# Mutations in a minibinder against a Paracoccus META domain-containing protein

The binder covered a patch of strands and neighbouring loops on a META domain-containing protein from Paracoccus. This surface mixed hydrophobic side chains, acidic residues and accessible backbone groups. All structures and binding changes described here came from computer modelling of the complex, and none was measured.

Target sequence: MIRPAAIAATALLGLAACEPAATANATVEGNVPLESYYMVGIGQDAAPERNMAIRFTENQIIGSGPCNSFTATNAATLPAIQVSSFVPTAAPCNESALEQRFFNAMRQATSADYSGGVLLVKGPTYMQFEPGRPL

Starting binder, 78 residues: GLSPAELADALAANSLTLEELVREARGYSPAEMEELRRLARERMRSLPEQQRRRMRYHFRVVEVDWREHQRERRRAQQ

Structure prediction before any mutation:
């Protein structure tokens, strides 16, 4: 008689101790985790798809839109944002209006506020993101 | 002002702007905000995906604004 998979749950508890990298390497700057975020809304509008995203490094914001990506230099220290350089790619884009709106909003961003699993990027245009990769 | 049930209905119907939604919820107690969250989740289950995504986004804007307002009130009392 083979024992039920419930005994394997005990082995999973042992495996929990083997995930130190994710917990030990969580990098945070100005209370903003330096990880990937996908857009859920911009201004009044929900993002129509999960295809707009940013991630932070210590001094850069790297983003991707429906067609293009960008690398921005942040001259401020998070949570403050002051974009001093904004370098997009130039692929043709059928969704150019939405992508331009996203990229323009990022150029003008003034702060990031991370709380309760939600990232707000504030400026003349409000944007909201959640942790995770684009699809 | 709108009750949590009325605001959940407005969220589902997309009948108010984000500014109006935020304004209506700013005076909510923690219990009222919890009630709004419960009702919003309930209403979202019956919506098509596009409308559910919009409602989720609008609710999160309201909830985040409410939390910031609560923090500002506490700081002003200190």
């Amino acid at each position: 008689m083979i024992r039920p998979a419930a005994i394997a749950a005990t082995a999973l508890l042992g495996l929990a101790a083997c995930e130190p990298a994710a917990t030990a390497n969580a990098t945070v700057e100005g209370n903003v985790p330096l990880e990937s975020y996908y857009m859920v809304g911009i201004g009044q509008d929900a993002a129509p798809e999960r295809n707009m995203a940013i991630r932070f490094t210590e001094n850069q914001i790297i983003g991707s839109g429906p067609c293009n990506s960008f690398t921005a230099t942040n001259a401020a220290t998070l949570p403050a944002i002051q974009v001093s350089s904004f370098v997009p790619t130039a692929a043709p884009c059928n969704e150019s209006a939405l992508e331009q709106r996203f990229f323009n909003a990022m150029r003008q961003a003034t702060s990031a506020d991370y709380s309760g699993g939600v990232l707000l990027v504030k400026g003349p245009t409000y944007m909201q993101f959640e942790p995770g990769r684009p699809l | 002002g709108l009750s949590p049930a009325e605001l959940a209905d407005a969220l589902a119907a997309n009948s108010l702007t984000l500014e109006e939604l935020v304004r209506e919820a700013r005076g909510y107690s923690p219990a009222e905000m919890e009630e709004l969250r419960r009702l919003a989740r309930e209403r979202m289950r019956s919506l098509p995906e596009q409308q559910r995504r919009r409602m989720r986004y609008h609710f999160r804007v309201v909830e985040v604004d409410w939390r910031e307002h609560q923090r500002e009130r506490r700081r002003a009392q200190q």

The starting design engaged the target mainly through its fourth helix, where all mutations lay unless stated otherwise. Each trial was compared with the parent, the best design up to that point. Target residues are labelled as such, and all others belong to the binder.

## Trial 1

Y to M at position 57 was combined with V to I at position 61. Y57 had rested against target V40, G41, D45, A46 and Q128 and hydrogen-bonded to the target G43 backbone, while V61 had grazed target Y126 and Q128. The variant ranked far worse. It could not be placed reliably on the target, and the two mutations' effects were inseparable.

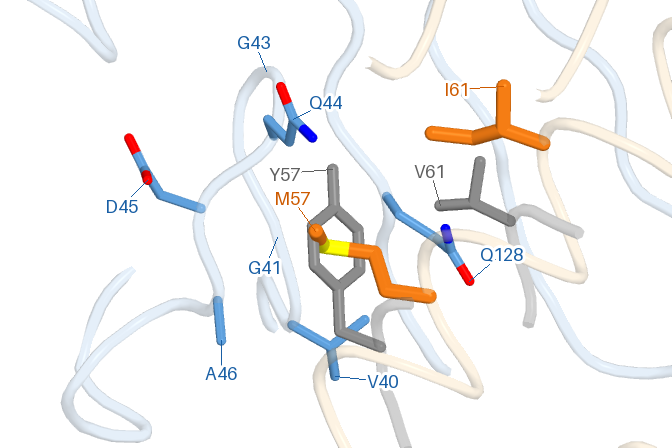
Y to M at position 57 and V to I at position 61 near target V40, D45 and Q128, with old side chains gray, new ones orange and target residues blue. Dashes in these pictures mark polar contacts in a single prediction; the text goes by what most predictions agree on, which may be fewer bonds.

## Trial 2

V to I at position 61, beside target Y126 and Q128, was paired with E to P at position 68, whose glutamate had sat near the similarly charged target D113. The pair came out far behind in the prediction, with no dependable binding geometry. Proline may have disrupted the helix, although isoleucine could also have been responsible.

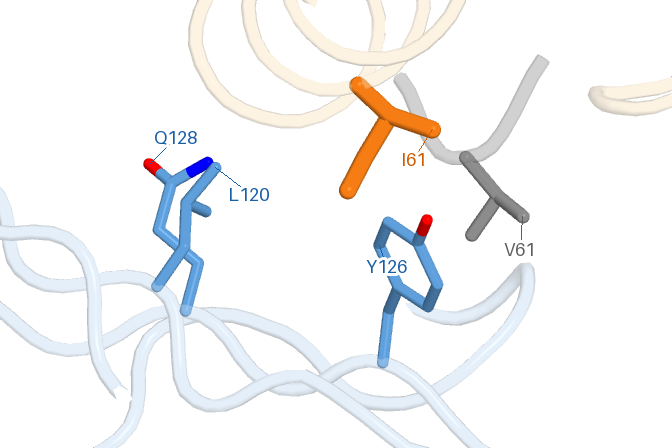
V to I at position 61, with target L120, Y126 and Q128.

## Trial 3

The mutations were V to R at position 61 and E to Q at position 68, replacing the valine that brushed target Y126 and Q128 and the glutamate near target D113. This design ranked better and became the parent. R61 lay against target Y126 and hydrogen-bonded to it, while Q68 only skimmed target D113. Longer reach and relief of charge repulsion were both plausible contributors.

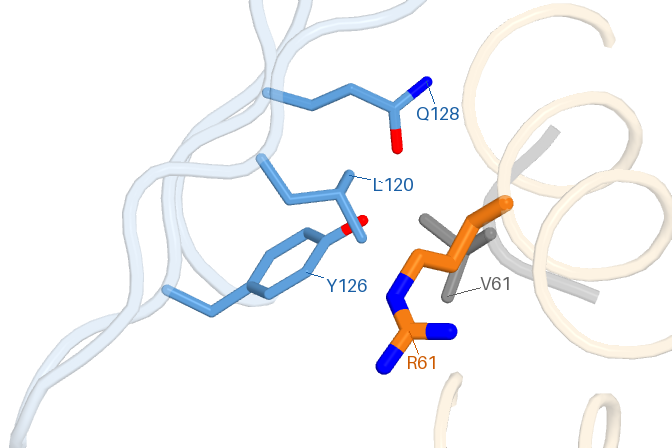
V to R at position 61, with target L120, Y126 and Q128.

## Trial 4

R to I at position 61 replaced the side chain bonded to target Y126. The mutation was predicted to diminish binding sharply. The binder's placement became uncertain, probably because the short, branched isoleucine lacked arginine's reach and hydrogen-bond donors.

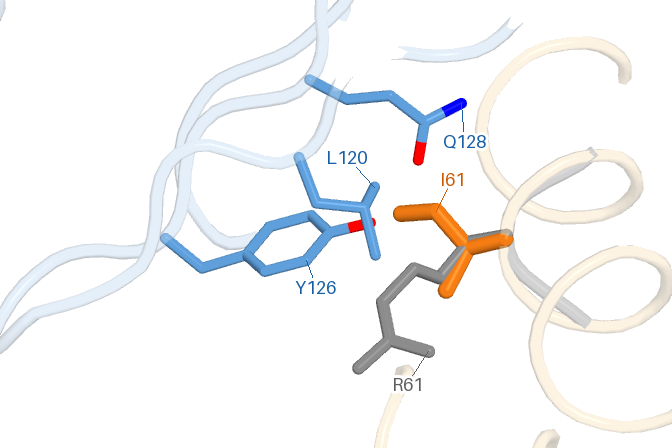
R to I at position 61, overlaid on the parent's pose, with target L120, Y126 and Q128.

## Trial 5

R to Y at position 53 accompanied R to L at position 60. In this parent, R53 had lightly touched the target loop from A46 to R50, and R60 had formed a salt bridge with target E130. The variant ranked far worse, and no reliable complex emerged. Removing two positive charges beside an acidic surface may have been costly, but neither mutation was isolated.

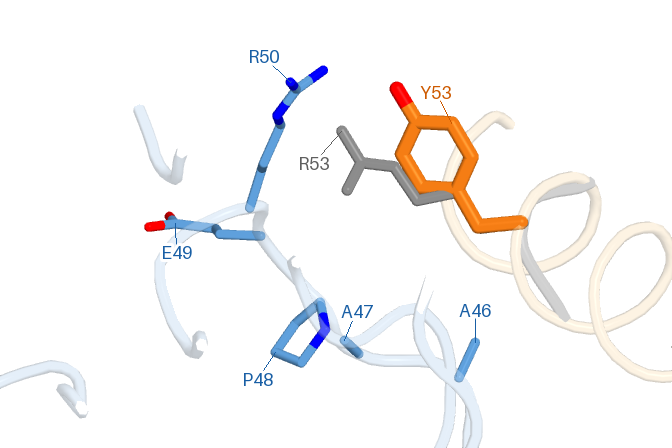
R to Y at position 53, overlaid on the parent's pose, with target A46 through R50.

## Trial 6

Y to H at position 57 altered the ring lying across target V40, G41, D45, A46 and Q128. It was predicted to be very harmful. No trustworthy arrangement was found, and the smaller, more polar ring presumably suited this patch poorly.

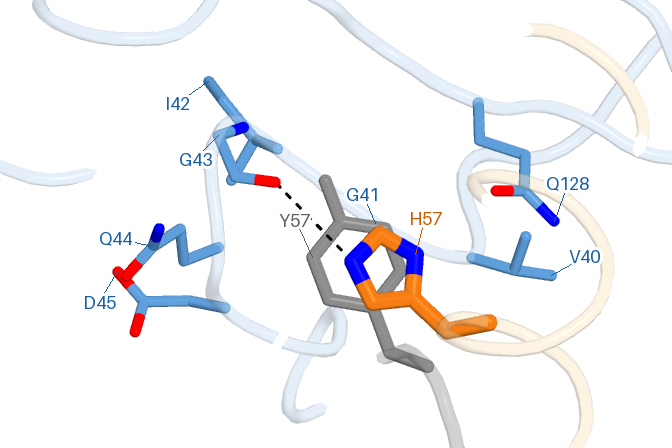
Y to H at position 57, with target V40 through D45 and Q128.

## Trial 7

R to S at position 56 and R to A at position 60 replaced both arginines paired with target E130. The design came out far behind in the prediction. The binder shifted, S56 made no persistent contact, and A60 scarcely reached target Q128. Together, the two salt bridges had probably helped hold the helix in position.

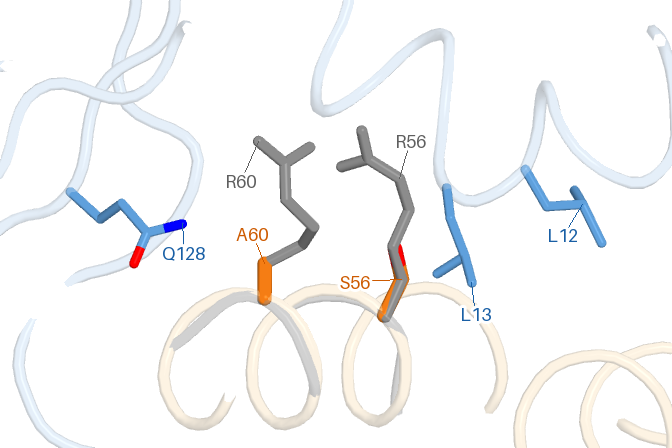
R to A at position 60 and R to S at position 56, with the parent overlaid on the new pose and target L12, L13 and Q128 drawn.

## Trial 8

H to I at position 58 exchanged a residue that had hydrogen-bonded to the backbone of target Q44. The variant was predicted to bind far worse. Its orientation was unresolved, but isoleucine's inability to form a side-chain hydrogen bond offered a likely explanation.

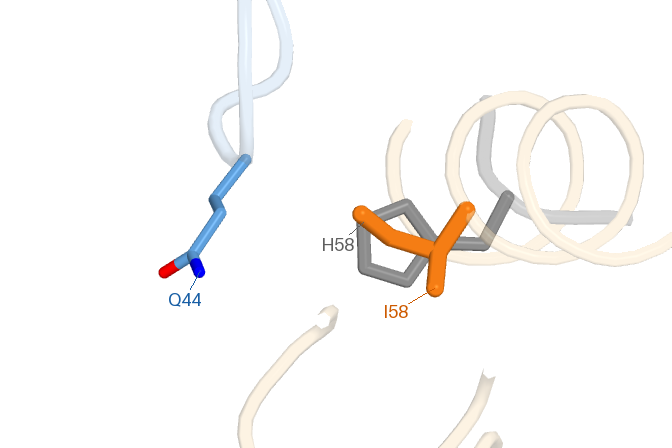
H to I at position 58, with target Q44.

## Trial 9

Y to F at position 57 removed the hydroxyl from the tyrosine that had hydrogen-bonded to the target G43 backbone. The design ranked far better and became the parent, carrying F57, R61 and Q68.

F57 lost that bond but kept the ring's packing, added contact with target Q44 and formed a backbone hydrogen bond with target Q128. Nearby, R60 gained contact with target V118 and a hydrogen bond to the target G116 backbone, and R61 bonded to target Q128. Without the hydroxyl, the ring may have settled in a way that let its neighbours fit more closely.

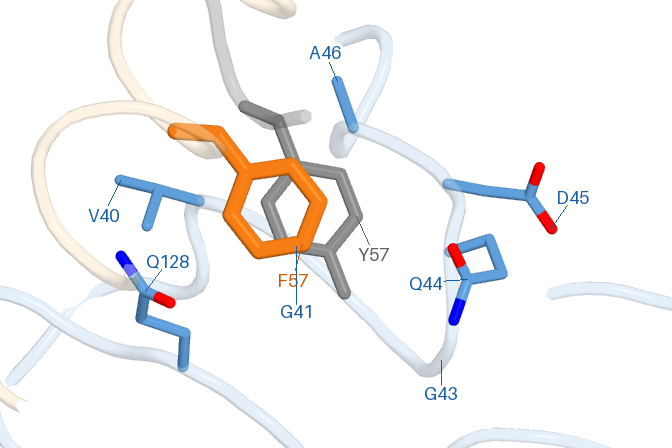
Y to F at position 57, with target V40, G41, G43 through A46 and Q128.

## Trial 10

R to K at position 56 was made alongside R to V at position 61. R56 had paired with target E130, while R61 had lain against target L120 and Y126 and bonded to target Q128. Predicted binding diminished greatly, and the complex could not be modelled with confidence. Lysine preserved the charge but not arginine's hydrogen-bonding geometry, and valine was much shorter, so either could have contributed.

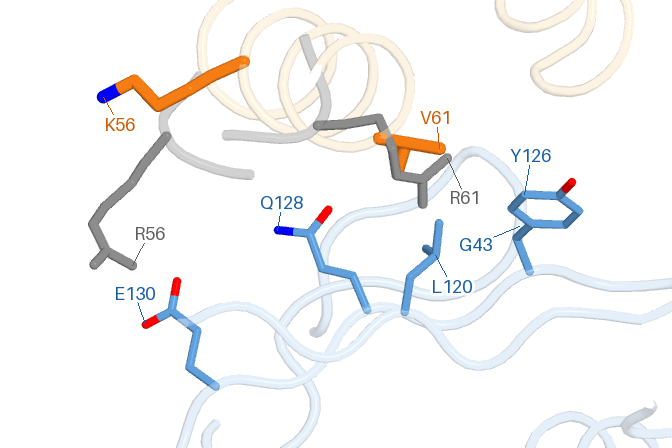
R to V at position 61 and R to K at position 56, with target L120, Y126, Q128 and E130.

## Trial 11

R to Q at position 60 changed a residue that had touched target V118, bonded to the target G116 backbone and formed a salt bridge with target E130. The variant ranked worse. Q60 still met target V118 and hydrogen-bonded to target Q128 and E130, and R67 gained a bond to target S115. These apparently did not make up for the lost charge pair and backbone bond.

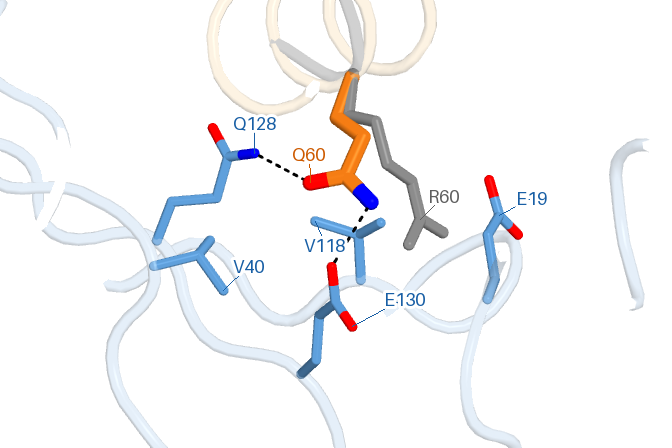
R to Q at position 60, with the parent overlaid on the new pose and target V118, Q128 and E130 drawn.

## Trial 12

E to D at position 19 shortened a side chain in the second helix that had no lasting target contact. The mutation was predicted to be harmless, ranking about level with the parent, and was not carried forward. D19 only brushed target Q44, consistent with a conservative change at the edge of the interface.

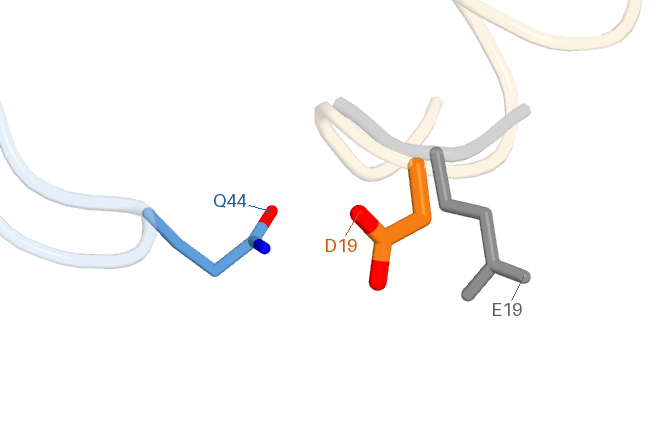
E to D at position 19, with target Q44.

## Trial 13

R to V at position 61 restored the starting residue in place of the arginine contacting target L120, Y126 and Q128. It came out far behind in the prediction, without a well-defined placement. This single change showed that arginine mattered to the prediction even with F57 and Q68 present, probably because it supplied both packing and hydrogen bonding.

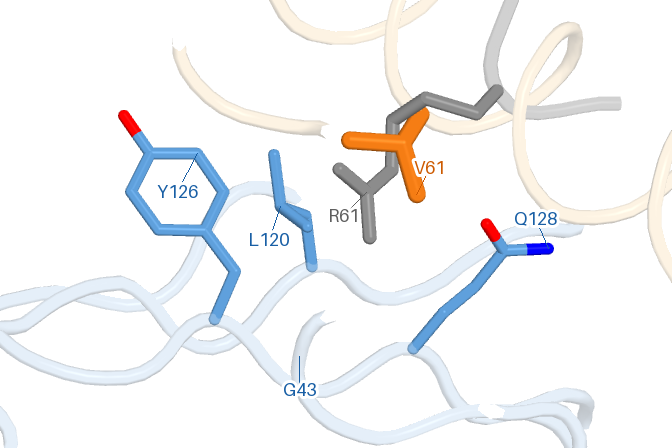
R to V at position 61, with target G43, L120, Y126 and Q128.

## Trial 14

R to H at position 60 put a ring in place of the chain spanning target G116, V118 and E130. The design was predicted to bind far worse, and its contacts could not be assigned reliably. Histidine, shorter and mostly uncharged, was probably unable to bridge those partners.

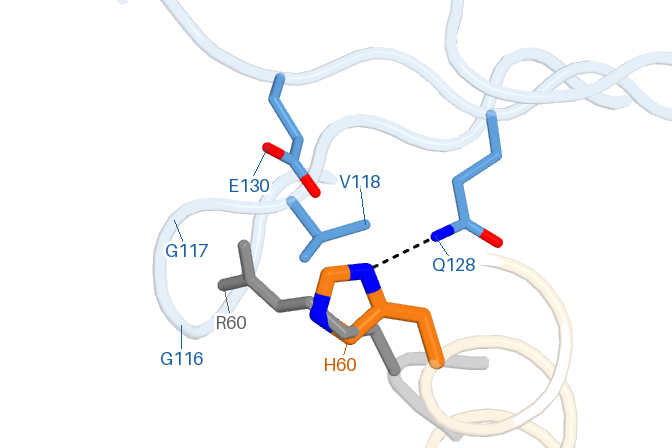
R to H at position 60, with target G116, G117, V118, Q128 and E130.

## Trial 15

R to M at position 53 replaced a residue hydrogen-bonded to the backbone of target P48. The mutation was predicted to be strongly harmful. M53 rested against target P48 without that bond, suggesting that nonpolar contact could not substitute for a charged donor beside this acidic loop.

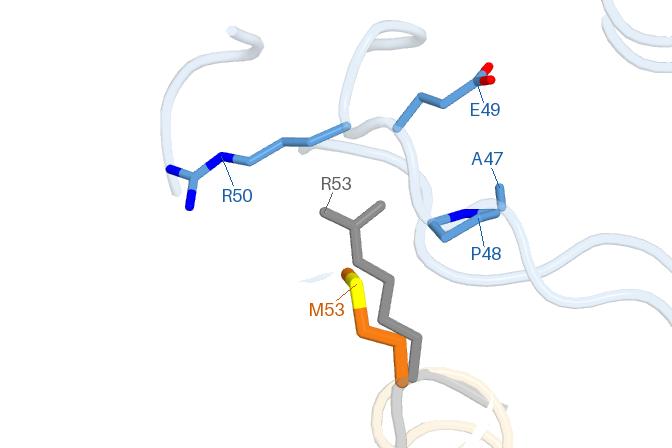
R to M at position 53, with target A47, P48, E49 and R50.

## Trial 16

R to Y at position 61 introduced an aromatic ring where arginine had met target L120, Y126 and Q128. The variant ranked far worse. Y61 retained only the packing against target Y126, and F57 lost its backbone bond with target Q128, although L18 gained packing against target Q44. The rigid ring seemed unable to reproduce arginine's mix of flexible packing and polar contact.

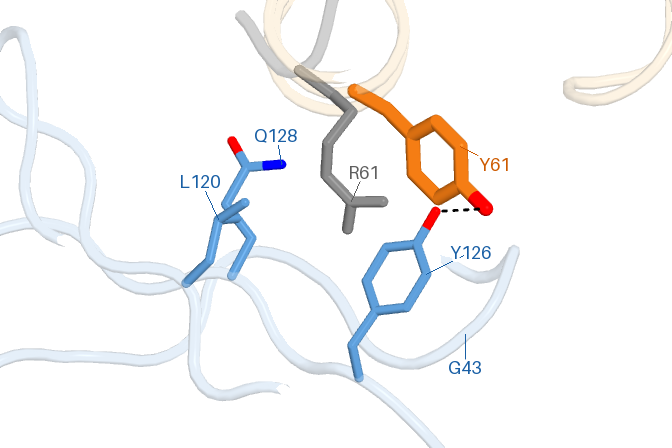
R to Y at position 61, with target G43, L120, Y126 and Q128.

## Trial 17

R to K at position 56 was combined with F to Y at position 57. R56 had paired with target E130, and F57 had covered target V40, G41, Q44 through A46 and Q128. The combination came out far behind in the prediction.

K56 made no stable contact. Y57 recovered its bond to the target G43 backbone, but R60 lost its packing against target V118, and R61 lost its contacts with target L120 and Q128. This largely mirrored trial 9, implicating the hydroxyl while leaving lysine's share unknown.

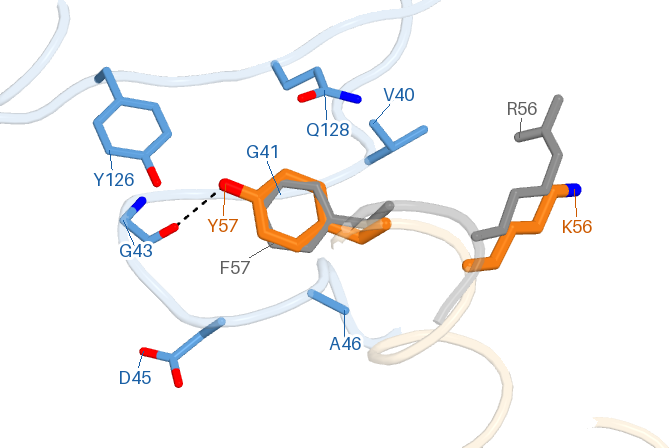
F to Y at position 57 and R to K at position 56, with target V40, G43, D45, Q128 and E130.

## The resulting design and the target's preferences

The best design came from trial 9 and ranked far better than the start, with a confidently predicted interface. It carried Y to F at position 57, V to R at position 61 and E to Q at position 68.

Final binder: GLSPAELADALAANSLTLEELVREARGYSPAEMEELRRLARERMRSLPEQQRRRMRFHFRRVEVDWRQHQRERRRAQQ

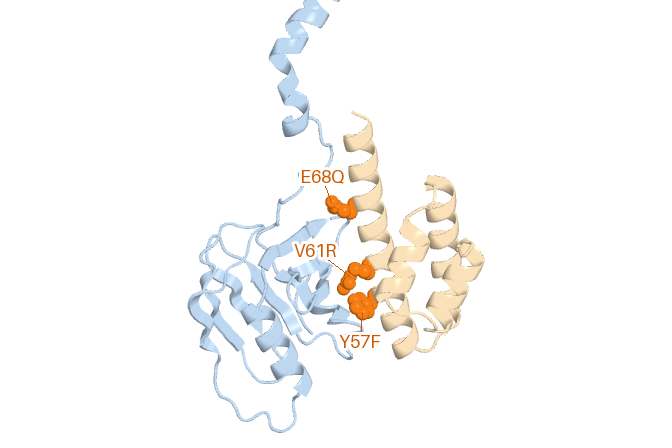
The whole final complex, with the target pale blue, the binder pale orange and side chains differing from the start as orange spheres.

The predictions favored a helix presenting phenylalanine at position 57 to the patch around target V40 and G41, surrounded by hydrogen-bond donors. Arginine was preferred at position 61 against target L120, Y126 and Q128, at position 60 across target G116, V118 and E130, and at position 53 beside the target P48 backbone. Histidine at position 58 suited the target Q44 backbone.

R56 supplied a second salt bridge to target E130, and Q68 avoided a like charge near target D113, but neither position was mutated alone. Also present, though untested, were L18 bonding to target Q44, V64 against target V118, and salt bridges from R71 and R75 to target E29.

The predictions disfavored histidine or tyrosine relative to phenylalanine at position 57, isoleucine at position 58, and shorter or uncharged replacements for the arginines at positions 53, 60 and 61. They favored the fit of the whole helix face over keeping any one hydrogen bond at position 57.